Reading a nanobody interface, one step at a time

The target, a Clostridium botulinum transglycosylase or a domain of it: MENYNIVICDRCKKEINIGEDSLKEKKINNDVVKYFECDRCGKKYIYIVEDEFTMLKQNKICKLQKKVERELQGLNEKKVIKYNKDIRKIMKDVTEYQRRIKRKYENF

The starting nanobody: QVQLQESGGGLVQAGGSLRLSCAASGNSFFYNSYGWYRQAPGKERELVAGINYIYSTKYADSVKGRFTISRDNAKNTVYLQMNSLKPEDTAVYYCAVKRRSFDDPGFALVYWGQGTQVTVSS

A model of the two together, with the target as the first chain:
């Protein structure tokens, strides 16, 4: 019941209910394009492109999160702040990259 | 896709404690935010506690000091430690994950578990 997200298609103005069964993937060479579609007009909305760059950055974030968890248990505030700063920087870089890489797949 | 399974609910006397667990499957935990929500009969679902990808937490005023959210990324699990339970805490508790979109101003996809019943008797 509550596993739907509602967005409005900017092309045809239909409300799109985004549930688990409406999320789709397409493998293009070594990349995975993850998207959903408006069920009225067919417009595709990419929410992430998983390519080599993005997956490497996600792995780095995962490793840093393990360090944060360890340092939280040890009450090491300075290291927690340091690692969280590193995570935020990587997340910013991935976010900017994702905006650019989606242009590569705008007509996929 | 992310799948969430809650456990740890049950019947407990007022003043007691419960620990809820939410096991996540899939590949989304490292940049997601997680939350525990609850819904009592006839009421809207409300946020109880949230934790983001850098372990920053927030709590509803009604549970501050009594409930603690935590995450274990190695086990893909989110926990809610509930202490000093009151009858008004009786509800179905849902685990949720917000999956970040990389659009600007992106949207967040929210996925819900099936819920676990918590009943606090007086």
């Amino acid at each position: 019941m509550e596993n739907y997200n509602i967005v409005i298609c900017d092309r045809c103005k239909k409300e799109i209910n985004i549930g688990e069964d409406s999320l789709k993937e397409k493998k293009i060479n070594n990349d995975v394009v993850k998207y959903f579609e408006c069920d009225r007009c067919g417009k595709k909305y990419i929410y992430i492109v998983e390519d080599e760059f993005t997956m490497l950055k996600q792995n780095k974030i995962c490793k840093l999160q393990k360090k944060v968890e360890r340092e939280l248990q040890g009450l090491n505030e300075k290291k927690v702040i340091k690692y969280n700063k590193d995570i935020r920087k990587i997340m910013k870089d991935v976010t900017e990259y994702q905006r650019r890489i989606k242009r590569k797949y705008e007509n996929f | 896709q992310v799948q969430l399974q809650e456990s740890g609910g049950g019947l407990v006397q007022a003043g007691g404690s419960l620990r809820l667990s939410c096991a996540a499957s899939g590949n989304s935990f490292f940049y997601n935010s997680y939350g525990w929500y609850r819904q009592a009969p006839g009421k809207e679902r409300e946020l109880v506690a949230g934790i983001n990808y850098i372990y920053s937490t927030k709590y509803a005023d009604s549970v501050k000091g009594r409930f603690t959210i935590s995450r274990d990324n190695a086990k893909n699990t989110v926990y809610l430690q509930m202490n000093s339970l009151k009858p008004e805490d009786t509800a179905v508790y849902y685990c949720a994950v917000k999956r970040r979109s990389f659009d600007d101003p992106g949207f967040a996809l929210v996925y819900w578990g099936q819920g676990t019943q918590v009943t606090v008797s007086s």

The site spans target helices, met by the binder's CDR1, CDR2 and Phe102 of CDR3, and neighbouring strands and loops, met by later CDR3 residues. Numbering is sequential along each chain, not an antibody scheme. All structures and binding changes here are computed, not observed. Each step makes replacements in the working design, the best binder so far, and is compared with it.

1. With glutamine in place of Asn27 and isoleucine in place of Tyr111, does the binder hold the target more or less avidly? Prediction: apparently neither. The binder gives up a faint touch on target Lys34 and the tyrosine's contact with target Glu20, so both seem dispensable. The working design stays.

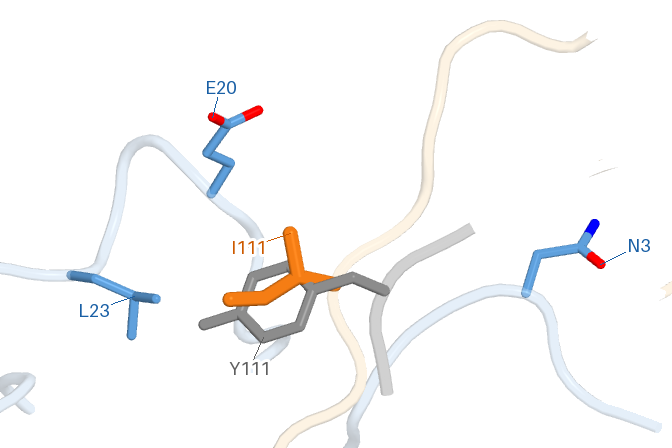
Isoleucine in place of Tyr111 near target Asn3, Glu20 and Leu23, with the old side chain gray, the new orange and target residues blue. The close-ups each come from a single predicted structure, whose polar contacts are dashed; the description keeps to bonds found in a majority of the models.

2. How does binding compare with leucine in place of Ile54 and glutamate in place of Tyr55? Prediction: it is weaker, with no reliable placement of the binder. Tyr55 lies against target Val68, Glu69 and Leu72, where glutamate would plausibly bring charge repulsion and less hydrophobic cover. Both replacements are dropped.

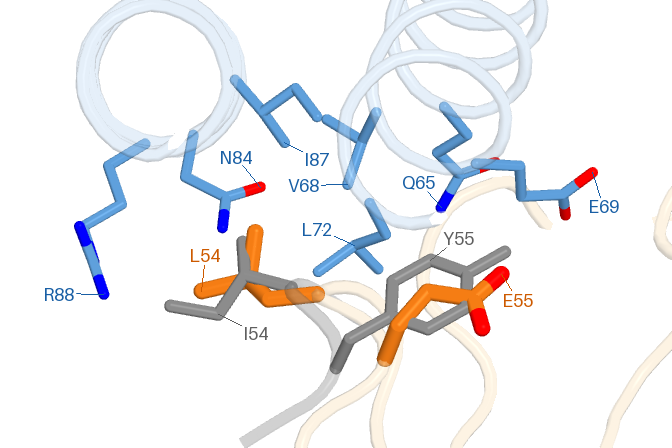
Leucine at 54 and glutamate at 55, with target Val68, Glu69, Leu72 and Ile87.

3. Which way is binding pushed by tyrosine in place of Phe30, glutamine in place of Arg99, serine in place of Phe102 and threonine in place of Leu109? Prediction: downward, and the complex is too uncertain to inspect. Small polar side chains may poorly cover target Ile48, Met91 and Val94 beneath Phe102, or target Ile18 and Leu23 beneath Leu109. None is kept.

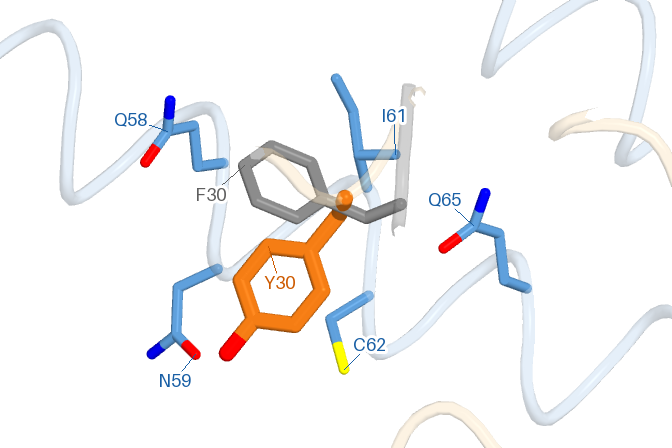
Tyrosine in place of Phe30, near target Gln58, Ile61 and Gln65.

4. Are arginine in place of Phe29, aspartate in place of Asn52, leucine in place of Ile54 and tyrosine in place of Phe107 favourable or unfavourable? Prediction: favourable. Arg29 reaches target Cys62, whereas the phenylalanine had no steady partner, and position 52 stays out of contact. Leu54 retains target Asn84, Ile87 and Arg88, and Tyr107 retains target Val7 and Phe36. Credit cannot be divided, and all four enter the working design.

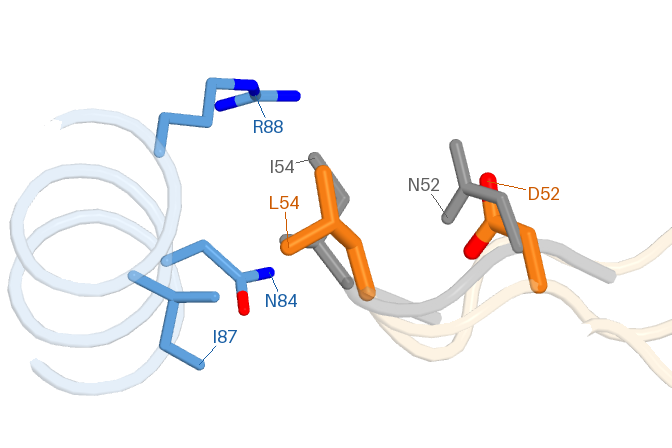
Leucine at 54 and aspartate at 52, with target Asn84, Ile87 and Arg88.

5. Is binding more or less avid with methionine in place of both Tyr55 and Phe102, and tyrosine in place of both Asp103 and Leu109? Prediction: far less avid, with no trustworthy arrangement. Two aromatic rings leave the target's helices, and Asp103 can no longer form its salt bridge with target Lys102. Any of these could matter, and the set is discarded.

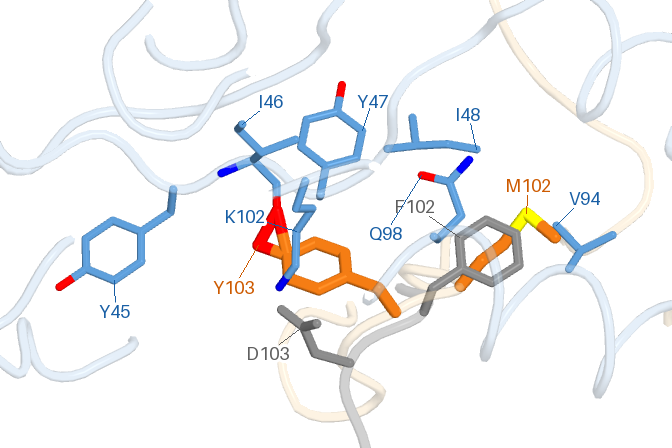
Methionine at 102 and tyrosine at 103, with target Tyr47, Ile48, Val94 and Lys102.

6. How does the variant with glutamate in place of Arg99 and isoleucine in place of Leu109 compare? Prediction: it binds more tightly. Binder Glu99 grazes target Tyr47, while Ile109 keeps target Ile18, Leu23 and Tyr47 but releases Asn5. The backbone hydrogen bond to target Asn5 shifts from binder Val110 to Ala108, and binder Tyr107 gains target Ile18. The loop may simply sit better, and both replacements carry forward.

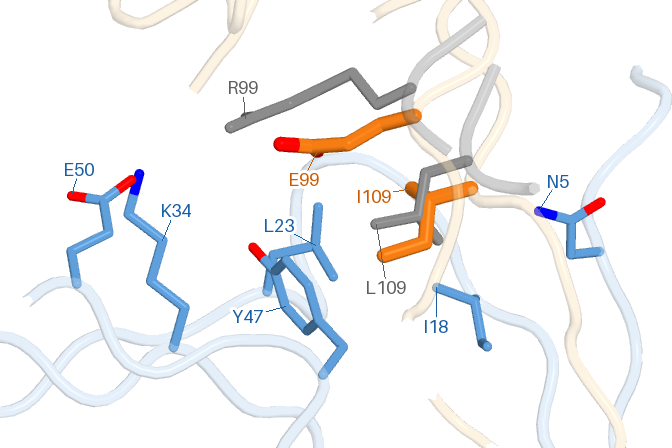
Isoleucine at 109 and glutamate at 99, with target Asn5, Ile18, Leu23 and Tyr47.

7. In which direction do phenylalanine in place of Tyr53 and glutamine in place of Leu54 move binding? Prediction: sharply downward, leaving no dependable model of the complex. Both original residues rest on target Ile87. Polar glutamine may suit that surface poorly, though the missing tyrosine hydroxyl could also matter. Neither is kept.

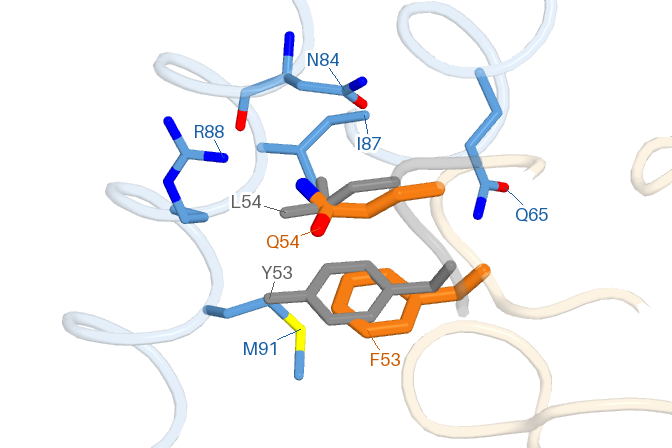
Glutamine at 54 and phenylalanine at 53, with target Asn84, Ile87 and Met91.

8. Is arginine in place of Pro105 favourable or unfavourable? Prediction: favourable. Proline has no steady partner, but the long arginine lies against target Tyr45, plausibly a good match of cation and aromatic ring. Binder Tyr55 gains a hydrogen bond to target Glu69, and a salt bridge from binder Asp104 to target Arg99 appears as the one from Asp103 disappears. Arg105 joins the working design.

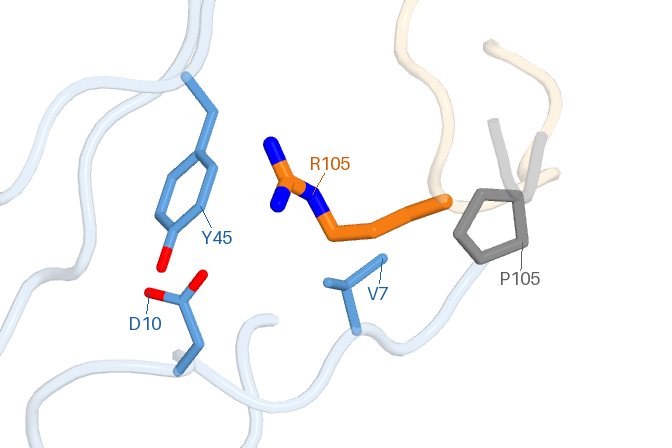
Arginine in place of Pro105, near target Val7, Asp10 and Tyr45.

9. Does leucine in place of Phe102 make binding more or less avid? Prediction: less avid, it seems. The ring nestles among target Ile48, Met91, Val94, Thr95 and Gln98, with its backbone bonded to target Tyr47 and Lys102. Leucine keeps only Gln98, suggesting that hydrophobicity without the ring's size and shape is insufficient. Phe102 stays.

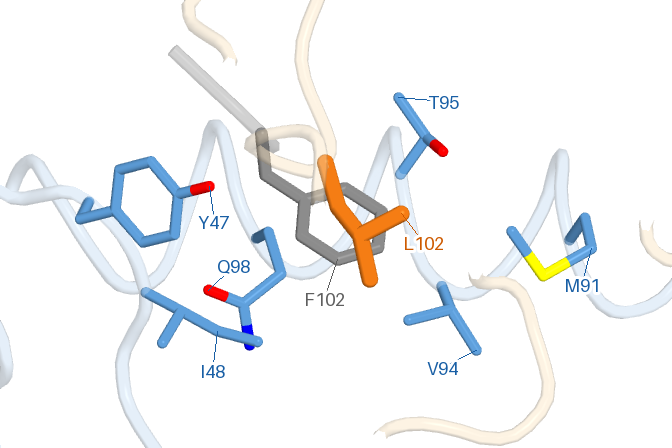
Leucine in place of Phe102, among target Ile48, Met91, Val94 and Gln98.

10. How does binding compare with aspartate in place of Tyr55, lysine in place of Arg100, asparagine in place of Asp104 and aspartate in place of Val110? Prediction: it is weaker. Asp55 trades a hydrogen bond to target Glu69 for likely repulsion, and Asn104 loses the salt bridge to target Arg99. Lys100 still meets target Met91, and position 110 remains peripheral. All are dropped.

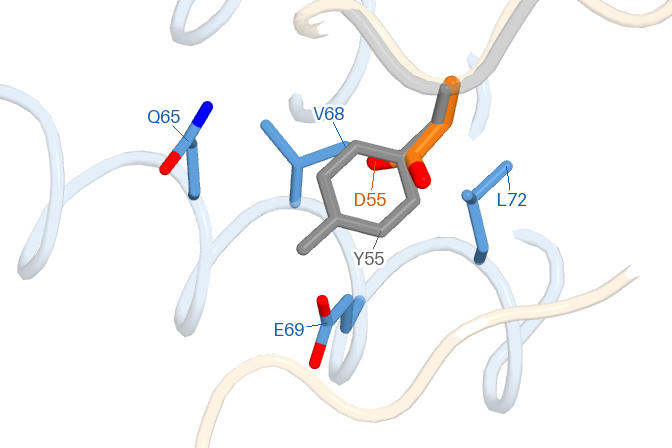
Aspartate in place of Tyr55, beside target Val68, Glu69 and Leu72.

11. Where is binding pushed by histidine in place of Tyr53, tyrosine in place of Leu54, aspartate in place of Ser101 and threonine in place of Val110? Prediction: steeply downward. His53 loses target Ile87 and Met91, Tyr54 loses the backbone bond to target Asn84, and binder Phe102 loses its backbone bonds. Closer contact between Asp101 and target Tyr47, and a backbone bond from Thr110 to target Asn5, apparently cannot compensate. The working design stands.

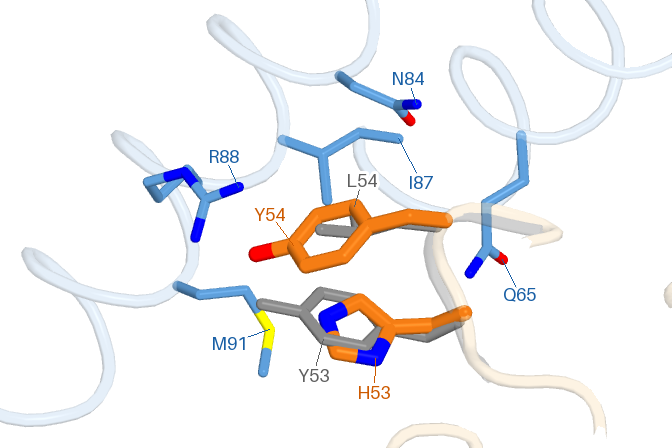
Tyrosine at 54 and histidine at 53, with target Gln65, Asn84, Ile87 and Met91.

12. Is glutamate in place of Asp104 favourable or unfavourable? Prediction: neither; it looks neutral. The longer acid pairs with target Lys102 instead of target Arg99, so one salt bridge may substitute for the other. Asp104 is retained.

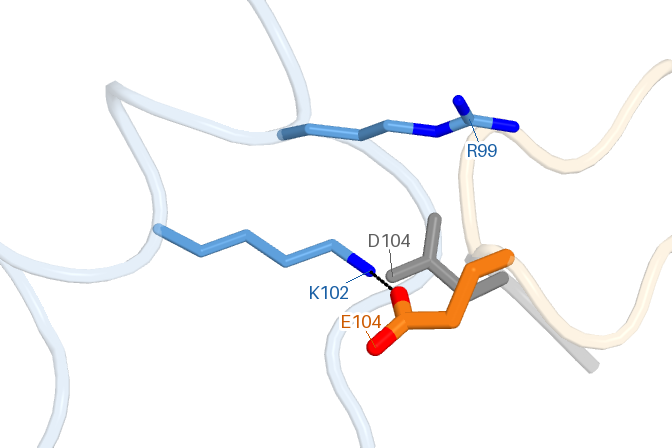
Glutamate in place of Asp104, near target Arg99 and Lys102.

13. Is binding more or less avid with tyrosine in place of Arg29, isoleucine in place of Ser56, leucine in place of Phe102 and glycine in place of Arg105? Prediction: less avid. Tyr29 exchanges target Gln58 and Asn59 for Lys34, Ile48 and Glu50, while Ile56 only brushes target Arg88. Leu102 misses target Met91 and Gly105 abandons target Tyr45, losses that echo steps 9 and 8. None carries forward.

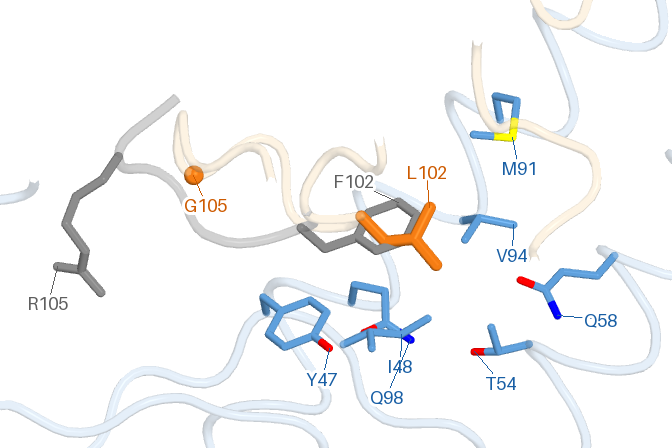
Leucine at 102 and glycine at 105, with target Tyr47, Ile48, Met91 and Val94.

14. How does the variant with glycine in place of Leu54 compare? Prediction: it binds more weakly. The backbone bond to target Asn84 survives, but side-chain contact with target Asn84, Ile87 and Arg88 vanishes. The side chain therefore seems to contribute in its own right, and Leu54 stays.

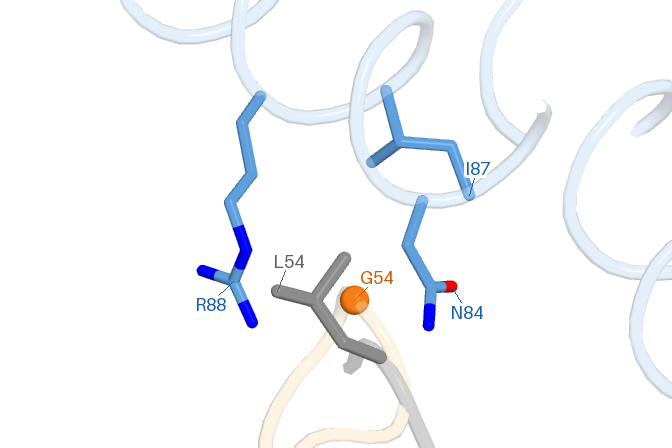
Glycine in place of Leu54, near target Asn84, Ile87 and Arg88.

15. In which direction does tryptophan in place of Tyr53 push binding? Prediction: downward. Tryptophan keeps the tyrosine's partners and adds target Arg88, yet binder Phe30 loses target Ile48, Thr54 and Val94. The larger ring may unsettle CDR1, although similar losses accompany unrelated replacements, so the cause is uncertain. Tyr53 remains.

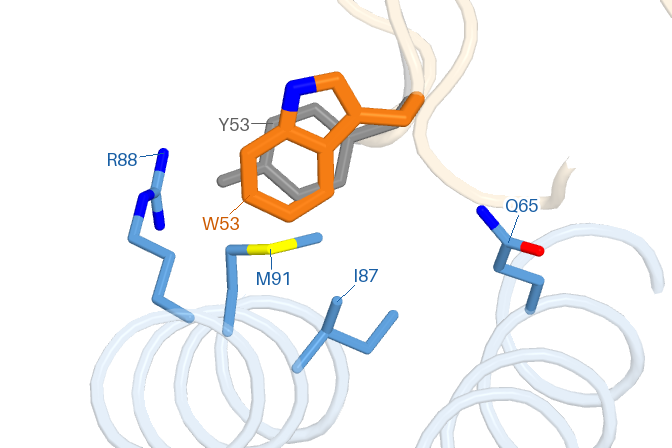
Tryptophan in place of Tyr53, near target Gln65, Ile87, Arg88 and Met91.

16. Are aspartate in place of Asn32 and leucine in place of Phe102 favourable or unfavourable? Prediction: unfavourable. Position 32 has no steady partner either way, while Leu102 again leaves target Ile48, Met91 and Val94. Step 9 suggests that leucine alone could account for this. Both are dropped.

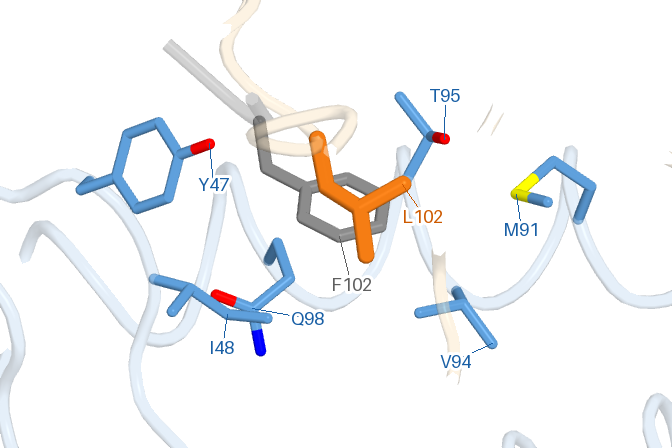
Leucine in place of Phe102, with target Tyr47, Ile48, Met91 and Gln98.

17. With threonine in place of both Ile109 and Val110, is binding more or less avid? Prediction: less avid. Thr109 only skims target Leu23 and Tyr47, where isoleucine sits snugly, and position 110 stays marginal. Lost hydrophobic contact at 109 is the likelier cause, and neither replacement is kept.

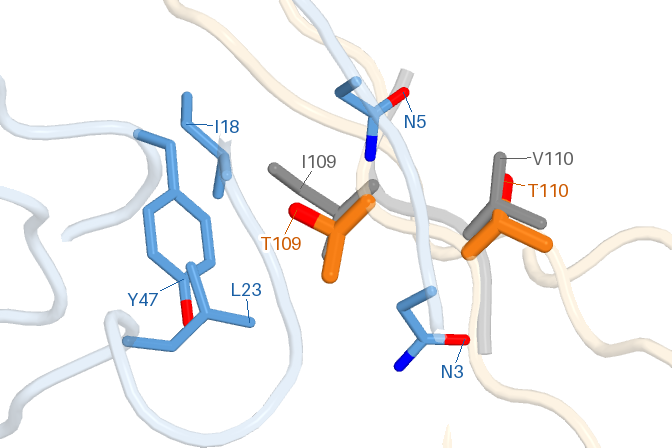
Threonine at 109 and 110, with target Asn5, Leu23 and Tyr47.

The best design combines steps 4, 6 and 8. It is predicted to bind far better than the start, with moderate confidence in its modelled interface.

Its sequence: QVQLQESGGGLVQAGGSLRLSCAASGNSRFYNSYGWYRQAPGKERELVAGIDYLYSTKYADSVKGRFTISRDNAKNTVYLQMNSLKPEDTAVYYCAVKERSFDDRGYAIVYWGQGTQVTVSS

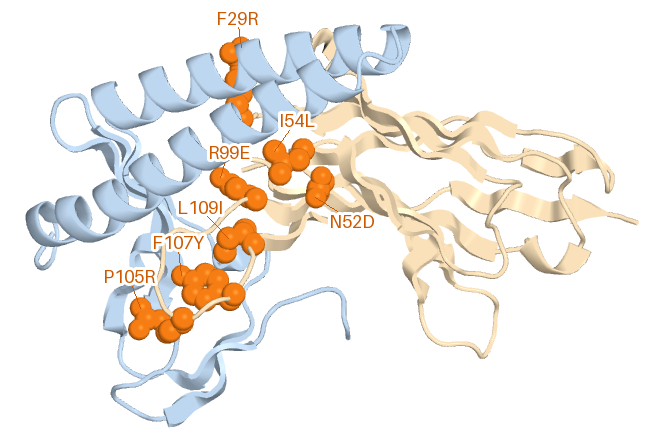
The whole final complex, target pale blue and binder pale orange, with side chains that differ from the start as orange spheres.

What does this target want? The predictions favour phenylalanine at binder position 102, among target Ile48, Met91 and Val94, with binder Phe30 sharing that patch. In CDR2 they favour Tyr53 and a branched hydrophobic residue at 54 over target Ile87, and Tyr55 along target Val68, Glu69 and Leu72. In CDR3 they also favour Arg105 against target Tyr45, an aromatic ring at 107 on target Val7 and Phe36, and an aliphatic residue at 109 on target Leu23 and Tyr47. Either acid serves at 104.

The predictions disfavour leucine at 102, glycine at 54 and tryptophan at 53. Less directly, since these come with other replacements, they argue against acids at 55 and small polar side chains at 102 or 109.